# Shaping a nanobody against 5-hydroxyisourate hydrolase

Let us begin with an arginine. It sits on a strand of our target, 5-hydroxyisourate hydrolase, offering hydrogen bonds beside a patch of leucines.

Here is the target: MSKLSTHILNTSNGLPAAGVKVTYRANGVIVASALTNSDGRVENLLNGAALTTGKHTLTFEVSGYFAAQEQESFFSDINVDFLVNDLNRNYHVPLLLSPFSFTTYRGS

And here is the starting nanobody: QLQLVESGGGLVQAGGSMRLSCAASGSISDSFTGWHRQAPGKQRELVAAIFLGFIHYDDSVKGRFTISRDNTKNTVYLQMNSLKVEDTAVYYCARRSMGPSKGHYWGQGTQVTVSS

Computed backbone of the complex, before any changes:
């Protein structure tokens, strides 16, 4: 069974970002919403659904996280659109997060 | 199991330079690798980190410290220039997996002492 996972690391302090709400949409339809765990992860956002081809979106609601850290931040929500063309693999979409910048990529 | 070994610490005069090395027993190419330090009575703080094309420095060390890596040797370096007495601390190398598998590893630490 394929998995879709994410991992958020706060790069300003080197610690995982726990308690961040992540919403997954497939072709515009909400599939799941979950909070990152104590290691900053959501291990599978498919929530029992089969992986489909097309446009996928992760939305990271980061403003509450930065407020709880007492950090000023530029961001409210971060949206990452990506394409799924291979249904026979797992997808991992990490977020390197700081108050005024982020980096994301397709993980191994 | 992955091991991290720091080396290169010691005593140095203020204004001097020192290079720390963090050798890993396995690949570090897909890991967020960082140098942290802990001064007496203080909490451990991130000093510098490297992952893929991303490099981060704490504001207190920008322009003085440089982090780099050699993936063929599984080693991350911290070049420390223009050292100040306040840089005195135990320096730890840490590796955190950025892949789907969990993993967070620390070395044993190396002492850096900067004398005036």
């Amino acid at each position: 069974m394929s998995k879709l996972s994410t991992h958020i690391l706060n790069t300003s302090n080197g610690l995982p970002a726990a308690g961040v709400k992540v919403t997954y949409r497939a072709n515009g339809v909400i599939v799941a919403s979950a909070l990152t765990n104590s290691d900053g992860r959501v291990e599978n956002l498919l929530n029992g659904a089969a992986l489909t081809t097309g446009k996928h979106t992760l939305t990271f609601e980061v403003s509450g996280y930065f407020a709880a850290q007492e950090q000023e931040s530029f961001f409210s929500d971060i949206n990452v659109d990506f394409l799924v063309n291979d249904l026979n693999r797992n997808y991992h979409v990490p977020l390197l997060l700081s108050p005024f910048s982020f980096t994301t990529y397709r993980g191994s | 199991q992955l091991q991290l070994v720091e080396s290169g610490g010691g005593l140095v005069q203020a204004g001097g330079s020192m290079r720390l090395s963090c050798a890993a027993s396995g690949s570090i190419s897909d890991s967020f690798t960082g140098w942290h330090r802990q001064a007496p009575g203080k909490q451990r703080e991130l000093v510098a980190a490297i992952f893929l094309g991303f490099i981060h420095y704490d504001d207190s060390v920008k322009g003085r410290f440089t982090i780099s890596r050699d993936n063929t040797k599984n080693t991350v370096y911290l070049q420390m220039n223009s050292l100040k007495v306040e840089d005195t601390a135990v320096y730890y190398c840490a590796r955190r997996s950025m892949g789907p598998s969990k993993g967070h590893y620390w070395g044993q630490g190396t002492q850096v002492t900067v004398s005036s």

Numbering runs sequentially along each chain, without an antibody scheme. Every structure and binding effect here was predicted by computer, and none was measured in a laboratory.

That arginine is R41. At the outset, it and target H92 hydrogen-bonded to the backbone of the binder's CDR3 loop. Binder M98 lay against target H7, L9 and L96, while CDR1 and CDR2 added contacts around target L9, T11, L96 and Y105. This was our first working design, and every mutation below was made in the binder.

## 1. G99L and P100H

With G99L and P100H in CDR3, the design underperformed badly in silico. The original glycine and proline had engaged target R41 and H92, but the mutant could not be placed reliably. Larger side chains may have crowded this stretch of loop.

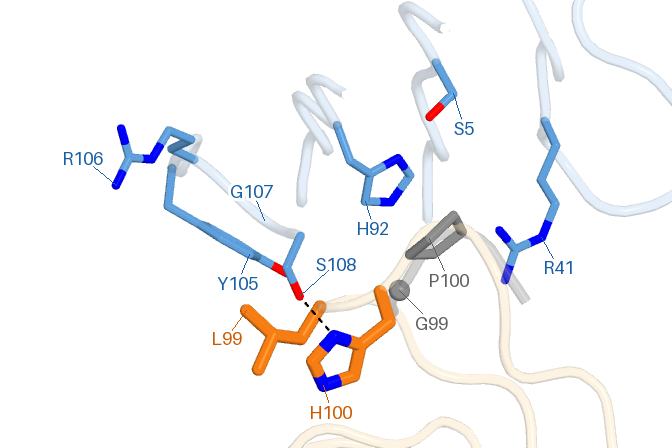
G99L and P100H near target R41, H92 and S108, with old side chains gray, new ones orange and target residues blue. In every panel, a dashed line is a polar contact in that particular model; some don't hold up in repeat predictions, and the text doesn't count them.

## 2. F51Y and M98N

F51Y in CDR2 and M98N in CDR3 were predicted to diminish binding sharply. Both original residues had touched target L96, and no trustworthy complex emerged without them. Added polarity probably suited this greasy patch poorly, though we cannot separate the two mutations.

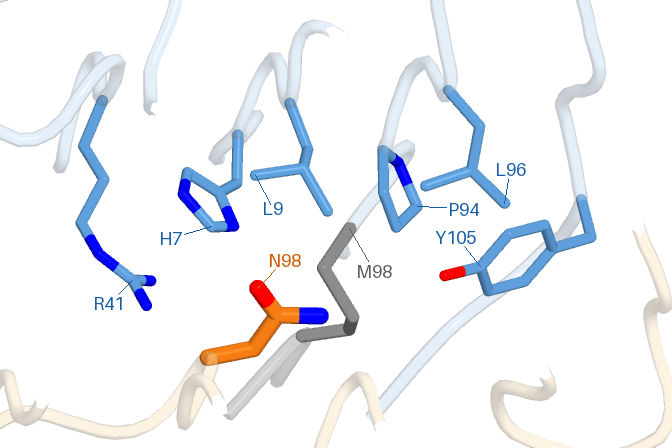
M98N among target H7, L9, P94 and L96.

## 3. F54Y and G99L

Pairing F54Y in CDR2 with G99L made binding far less likely, by the model. F54 had rested on target T11 and L96, whereas the new binding geometry was uncertain. Suspicion falls on the leucine shared with design 1, but it was never tested alone.

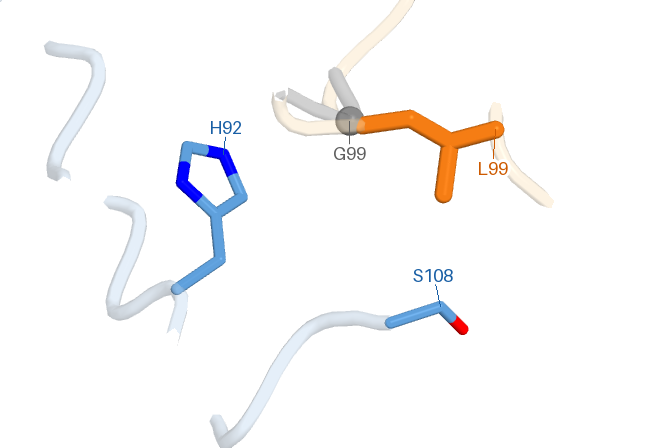
G99L beside target H92 and S108.

## 4. K102N

K102N in CDR3 left predicted binding about the same. The lysine had grazed target D39 and R41, and asparagine hydrogen-bonded to R41. That bond brought no evident gain, so the starting sequence remained the working design.

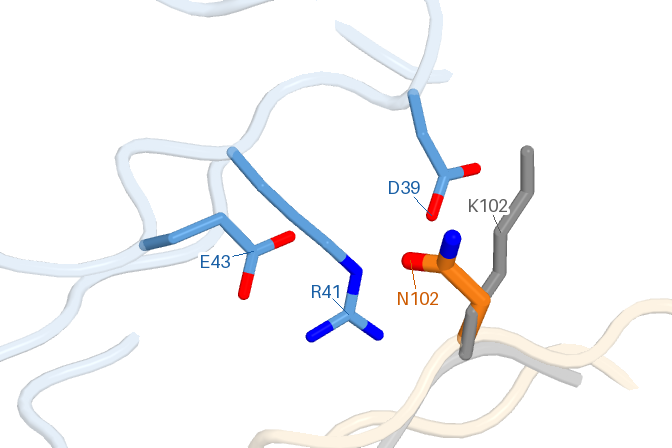
K102N near target D39, R41 and E43.

## 5. P100A and K102G

Together, P100A and K102G outperformed the working design in silico and were carried forward. Alanine kept proline's contacts with target R41 and H92 and added a backbone-to-backbone hydrogen bond with target S108. Unlike proline, alanine has an amide hydrogen to donate, which may have helped. G102 only brushed target R41, though its flexibility could also have mattered.

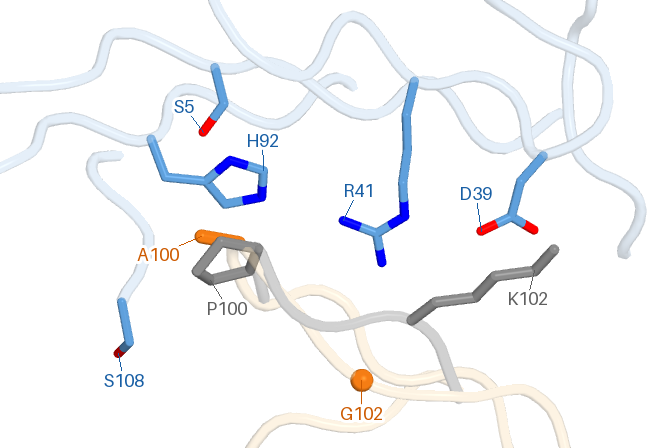
P100A and K102G with target R41, H92 and S108.

## 6. S97D and G99S

S97D and G99S, both in CDR3, were predicted to boost binding and joined the working design. Both positions kept their backbone bonds to target R41, while position 99 traded a bond to target H92 for packing against S108. Binder G102 and H104 also gained hydrogen bonds to target R41 and D39, respectively, suggesting a better-seated loop.

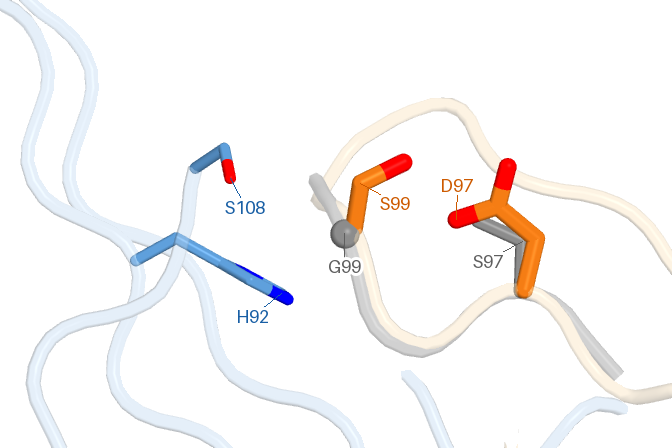
G99S and S97D with target H92 and S108.

## 7. S29I and H56V

The design carrying S29I in CDR1 and H56V in CDR2 underperformed in silico. Position 29 had no lasting contact before or after. Valine packed against target T11, which histidine had only skimmed, and binder F54 gained contact with target L96. These contacts do not explain the decline.

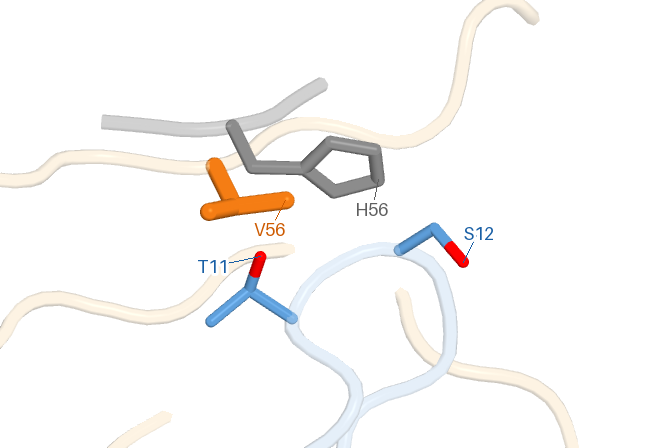
H56V beside target T11 and S12.

## 8. F32W and F54W

With F32W in CDR1 and F54W in CDR2, the nanobody was less likely to bind, by the model. Both positions lost target T11: W32 lay on target L9 and G14, and W54 on target L96 and T103. Perhaps the double rings were too large for the space around that threonine.

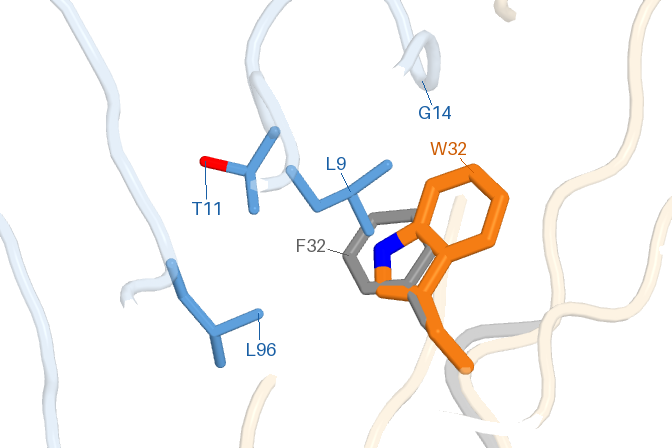
F32W near target L9, T11 and G14.

## 9. A100K

A100K alone was predicted to diminish binding. Lysine retained the backbone bonds to target R41 and S108 and reached N90, but lost a backbone bond to target H92 that alanine had by then acquired. A long, charged side chain may fit awkwardly so near the target's arginine.

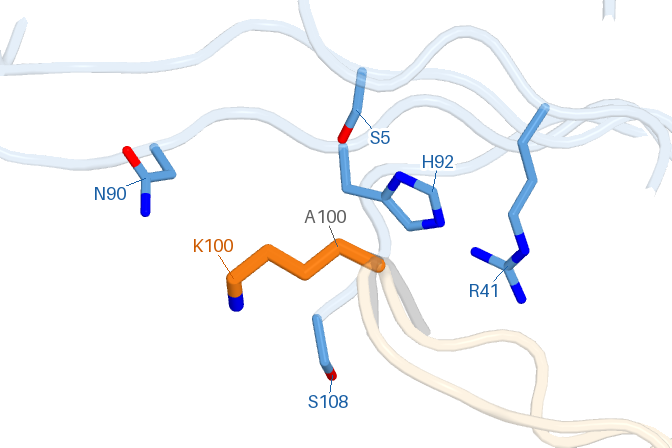
A100K among target R41, N90, H92 and S108.

## 10. F51M and G102Y

F51M with G102Y underperformed in silico. Methionine preserved the contacts with target L96 and Y105. Tyrosine gave up glycine's backbone bond to target R41, but packed against that residue and hydrogen-bonded to target N37 and E43. Further contacts appeared elsewhere, while binder H104 lost its bond to target D39. Notice that a busier interface did not mean a better prediction.

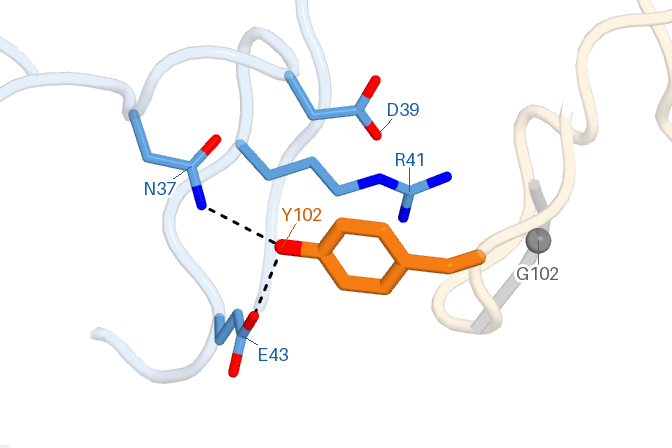
G102Y with target N37, D39, R41 and E43.

## 11. F51M and S99Y

Combining F51M with S99Y made binding much less likely, by the model. This time methionine held target L96 but lost Y105, and binder H104 again let go of target D39. Tyrosine kept serine's contacts, although its bulk may have strained the loop, as suspected for leucine.

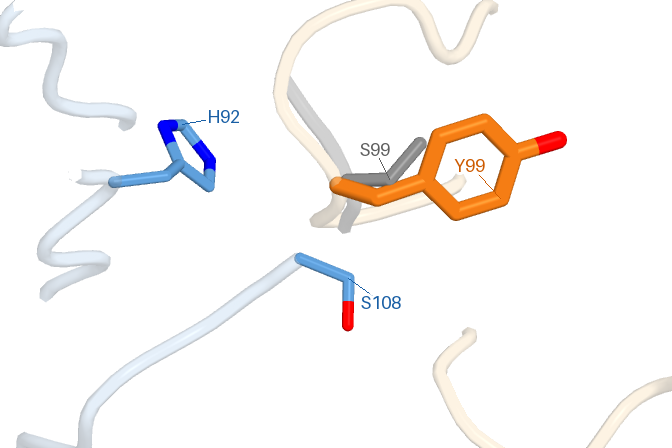
S99Y beside target H92 and S108.

## 12. S99G and G102N

S99G and G102N were predicted to diminish binding greatly. Glycine lost serine's packing against target S108, and although asparagine engaged target R41, binder A100 lost its hold on target H92. The bond from binder H104 to target D39 went too. Serine may have helped organize the loop, so smallness alone seemed insufficient at position 99.

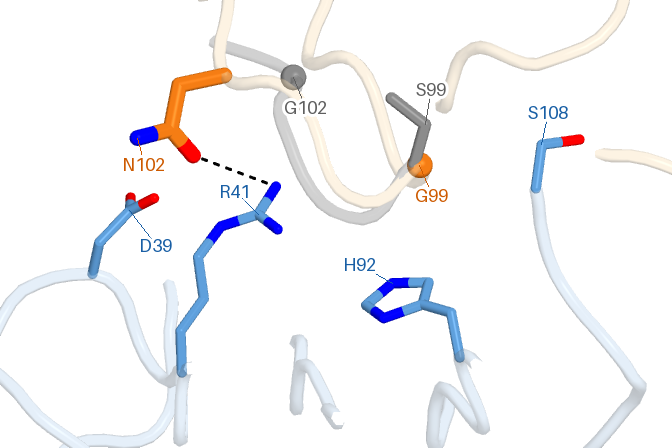
S99G and G102N with target D39, R41, H92 and S108.

## 13. F51G and G102I

The design with F51G and G102I underperformed severely in silico. The nanobody bound in a different modelled orientation, with position 51 leaving target L96 and Y105 and scarcely reaching E72. I102 found no stable partner. Removing the phenyl ring plausibly cost an anchor, though isoleucine may share the blame.

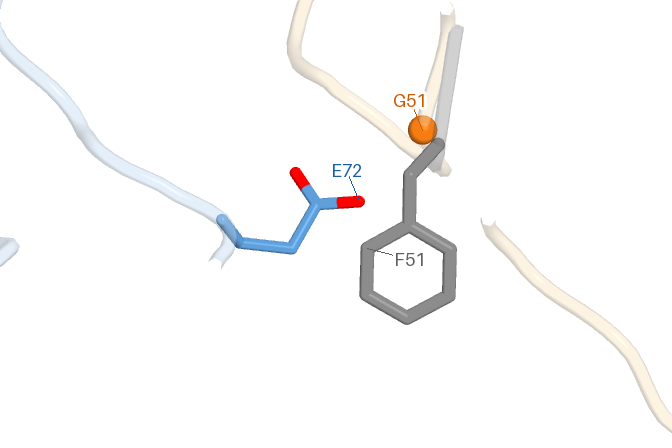
F51G near target E72, with the old binder overlaid on the new pose.

## 14. F32Y

F32Y made the nanobody less likely to bind, by the model. The ring stayed on target L9 but lost T11, as tryptophan had. Elsewhere, binder R96 gained a hydrogen bond to target H7 and binder H104 lost its bond to target D39. Even an added hydroxyl seemed unwelcome at position 32.

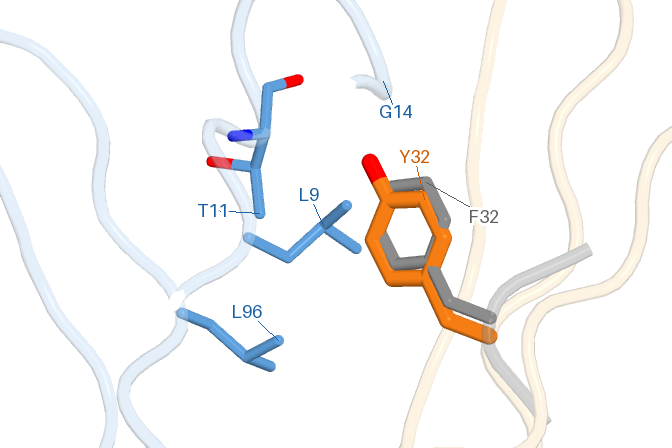
F32Y near target L9, T11 and G14.

## 15. R96V

R96V in CDR3 was predicted to boost binding and was kept. Arginine had touched target L9 and P16 and formed a salt bridge with D39. Valine retained only the leucine contact, and binder H104 also lost target D39. Why would that help? The contacts alone do not say, but a compact nonpolar group may cost less to bury than a charge. It also suggests that losing target D39 did not by itself explain earlier setbacks.

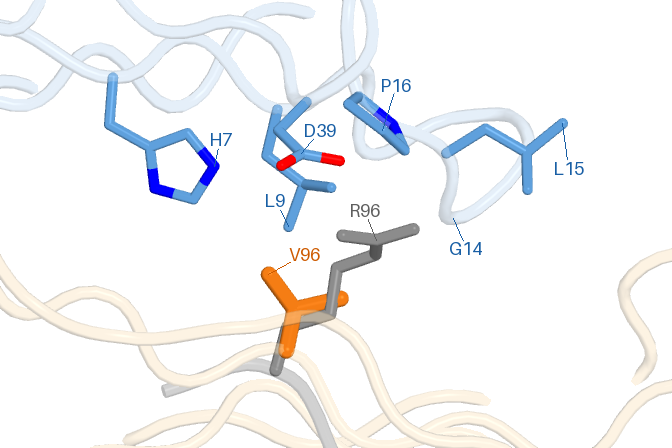
R96V with target L9, P16 and D39.

## 16. F54L and H56V

With F54L and H56V, the nanobody outperformed the working design in silico and replaced it. Leucine kept the contact with target T11, valine firmed up histidine's glancing touch there, and binder L52 regained target Y105. Compact aliphatic groups may fit well around the threonine's methyl group. Recall that H56V underperformed alongside S29I, so its partner or background apparently mattered.

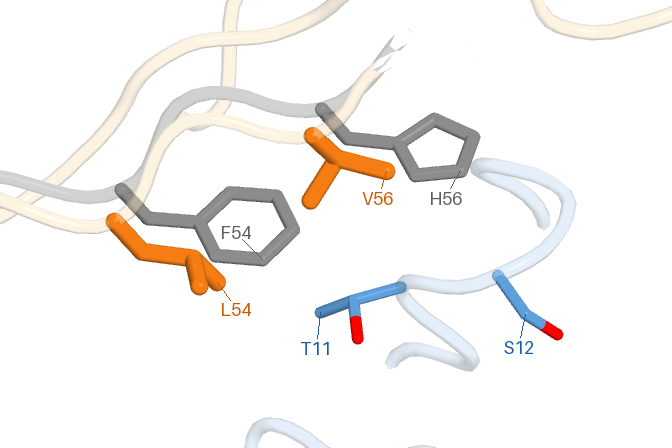
F54L and H56V beside target T11 and S12.

## 17. M98L

M98L underperformed in silico and was dropped. Leucine kept target L9, L96 and the backbone bond to H92, but no longer reached H7. Binder L52 also slipped off target Y105. Methionine's longer, unbranched chain probably spanned this surface better.

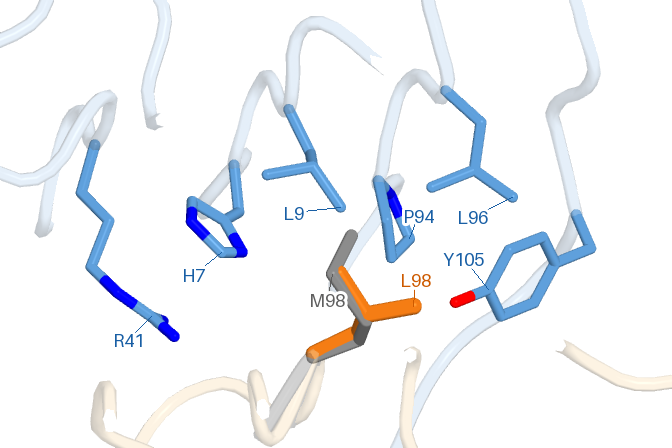
M98L among target H7, L9, P94 and L96.

## What this target wants

Design 16 was the best overall, and far more likely to bind than the start, by the model. It carried F54L, H56V, R96V, S97D, G99S, P100A and K102G, and its interface was predicted with confidence.

Here is its sequence: QLQLVESGGGLVQAGGSMRLSCAASGSISDSFTGWHRQAPGKQRELVAAIFLGLIVYDDSVKGRFTISRDNTKNTVYLQMNSLKVEDTAVYYCARVDMSASGGHYWGQGTQVTVSS

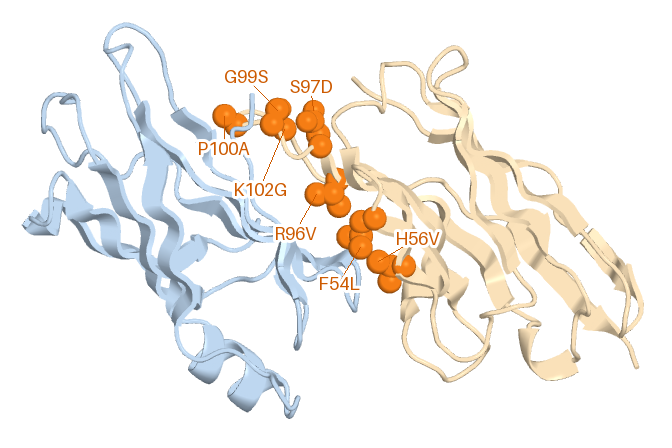
The final complex, with the target pale blue, the binder pale orange and side chains that differ from the start as orange spheres.

So we return to the arginine. The predictions favored a CDR3 that presented its backbone to target R41, H92 and S108, with aspartate at binder position 97, serine at 99, alanine at 100 and glycine at 102. These arrived in pairs, so individual credit remains uncertain.

On the neighboring surface, they favored well-fitted nonpolar side chains: binder M98 across target H7, L9 and L96; binder F32 and V96 on target L9; binder F51 on target L96 and Y105; and binder L54 and V56 around target T11.

They argued against bulk at binder positions 99, 100 and 102, larger rings at 32 and 54, and replacing F51 or M98. Extra polar contacts and even a salt bridge appeared to count for less than a well-seated loop beside snug hydrophobic packing.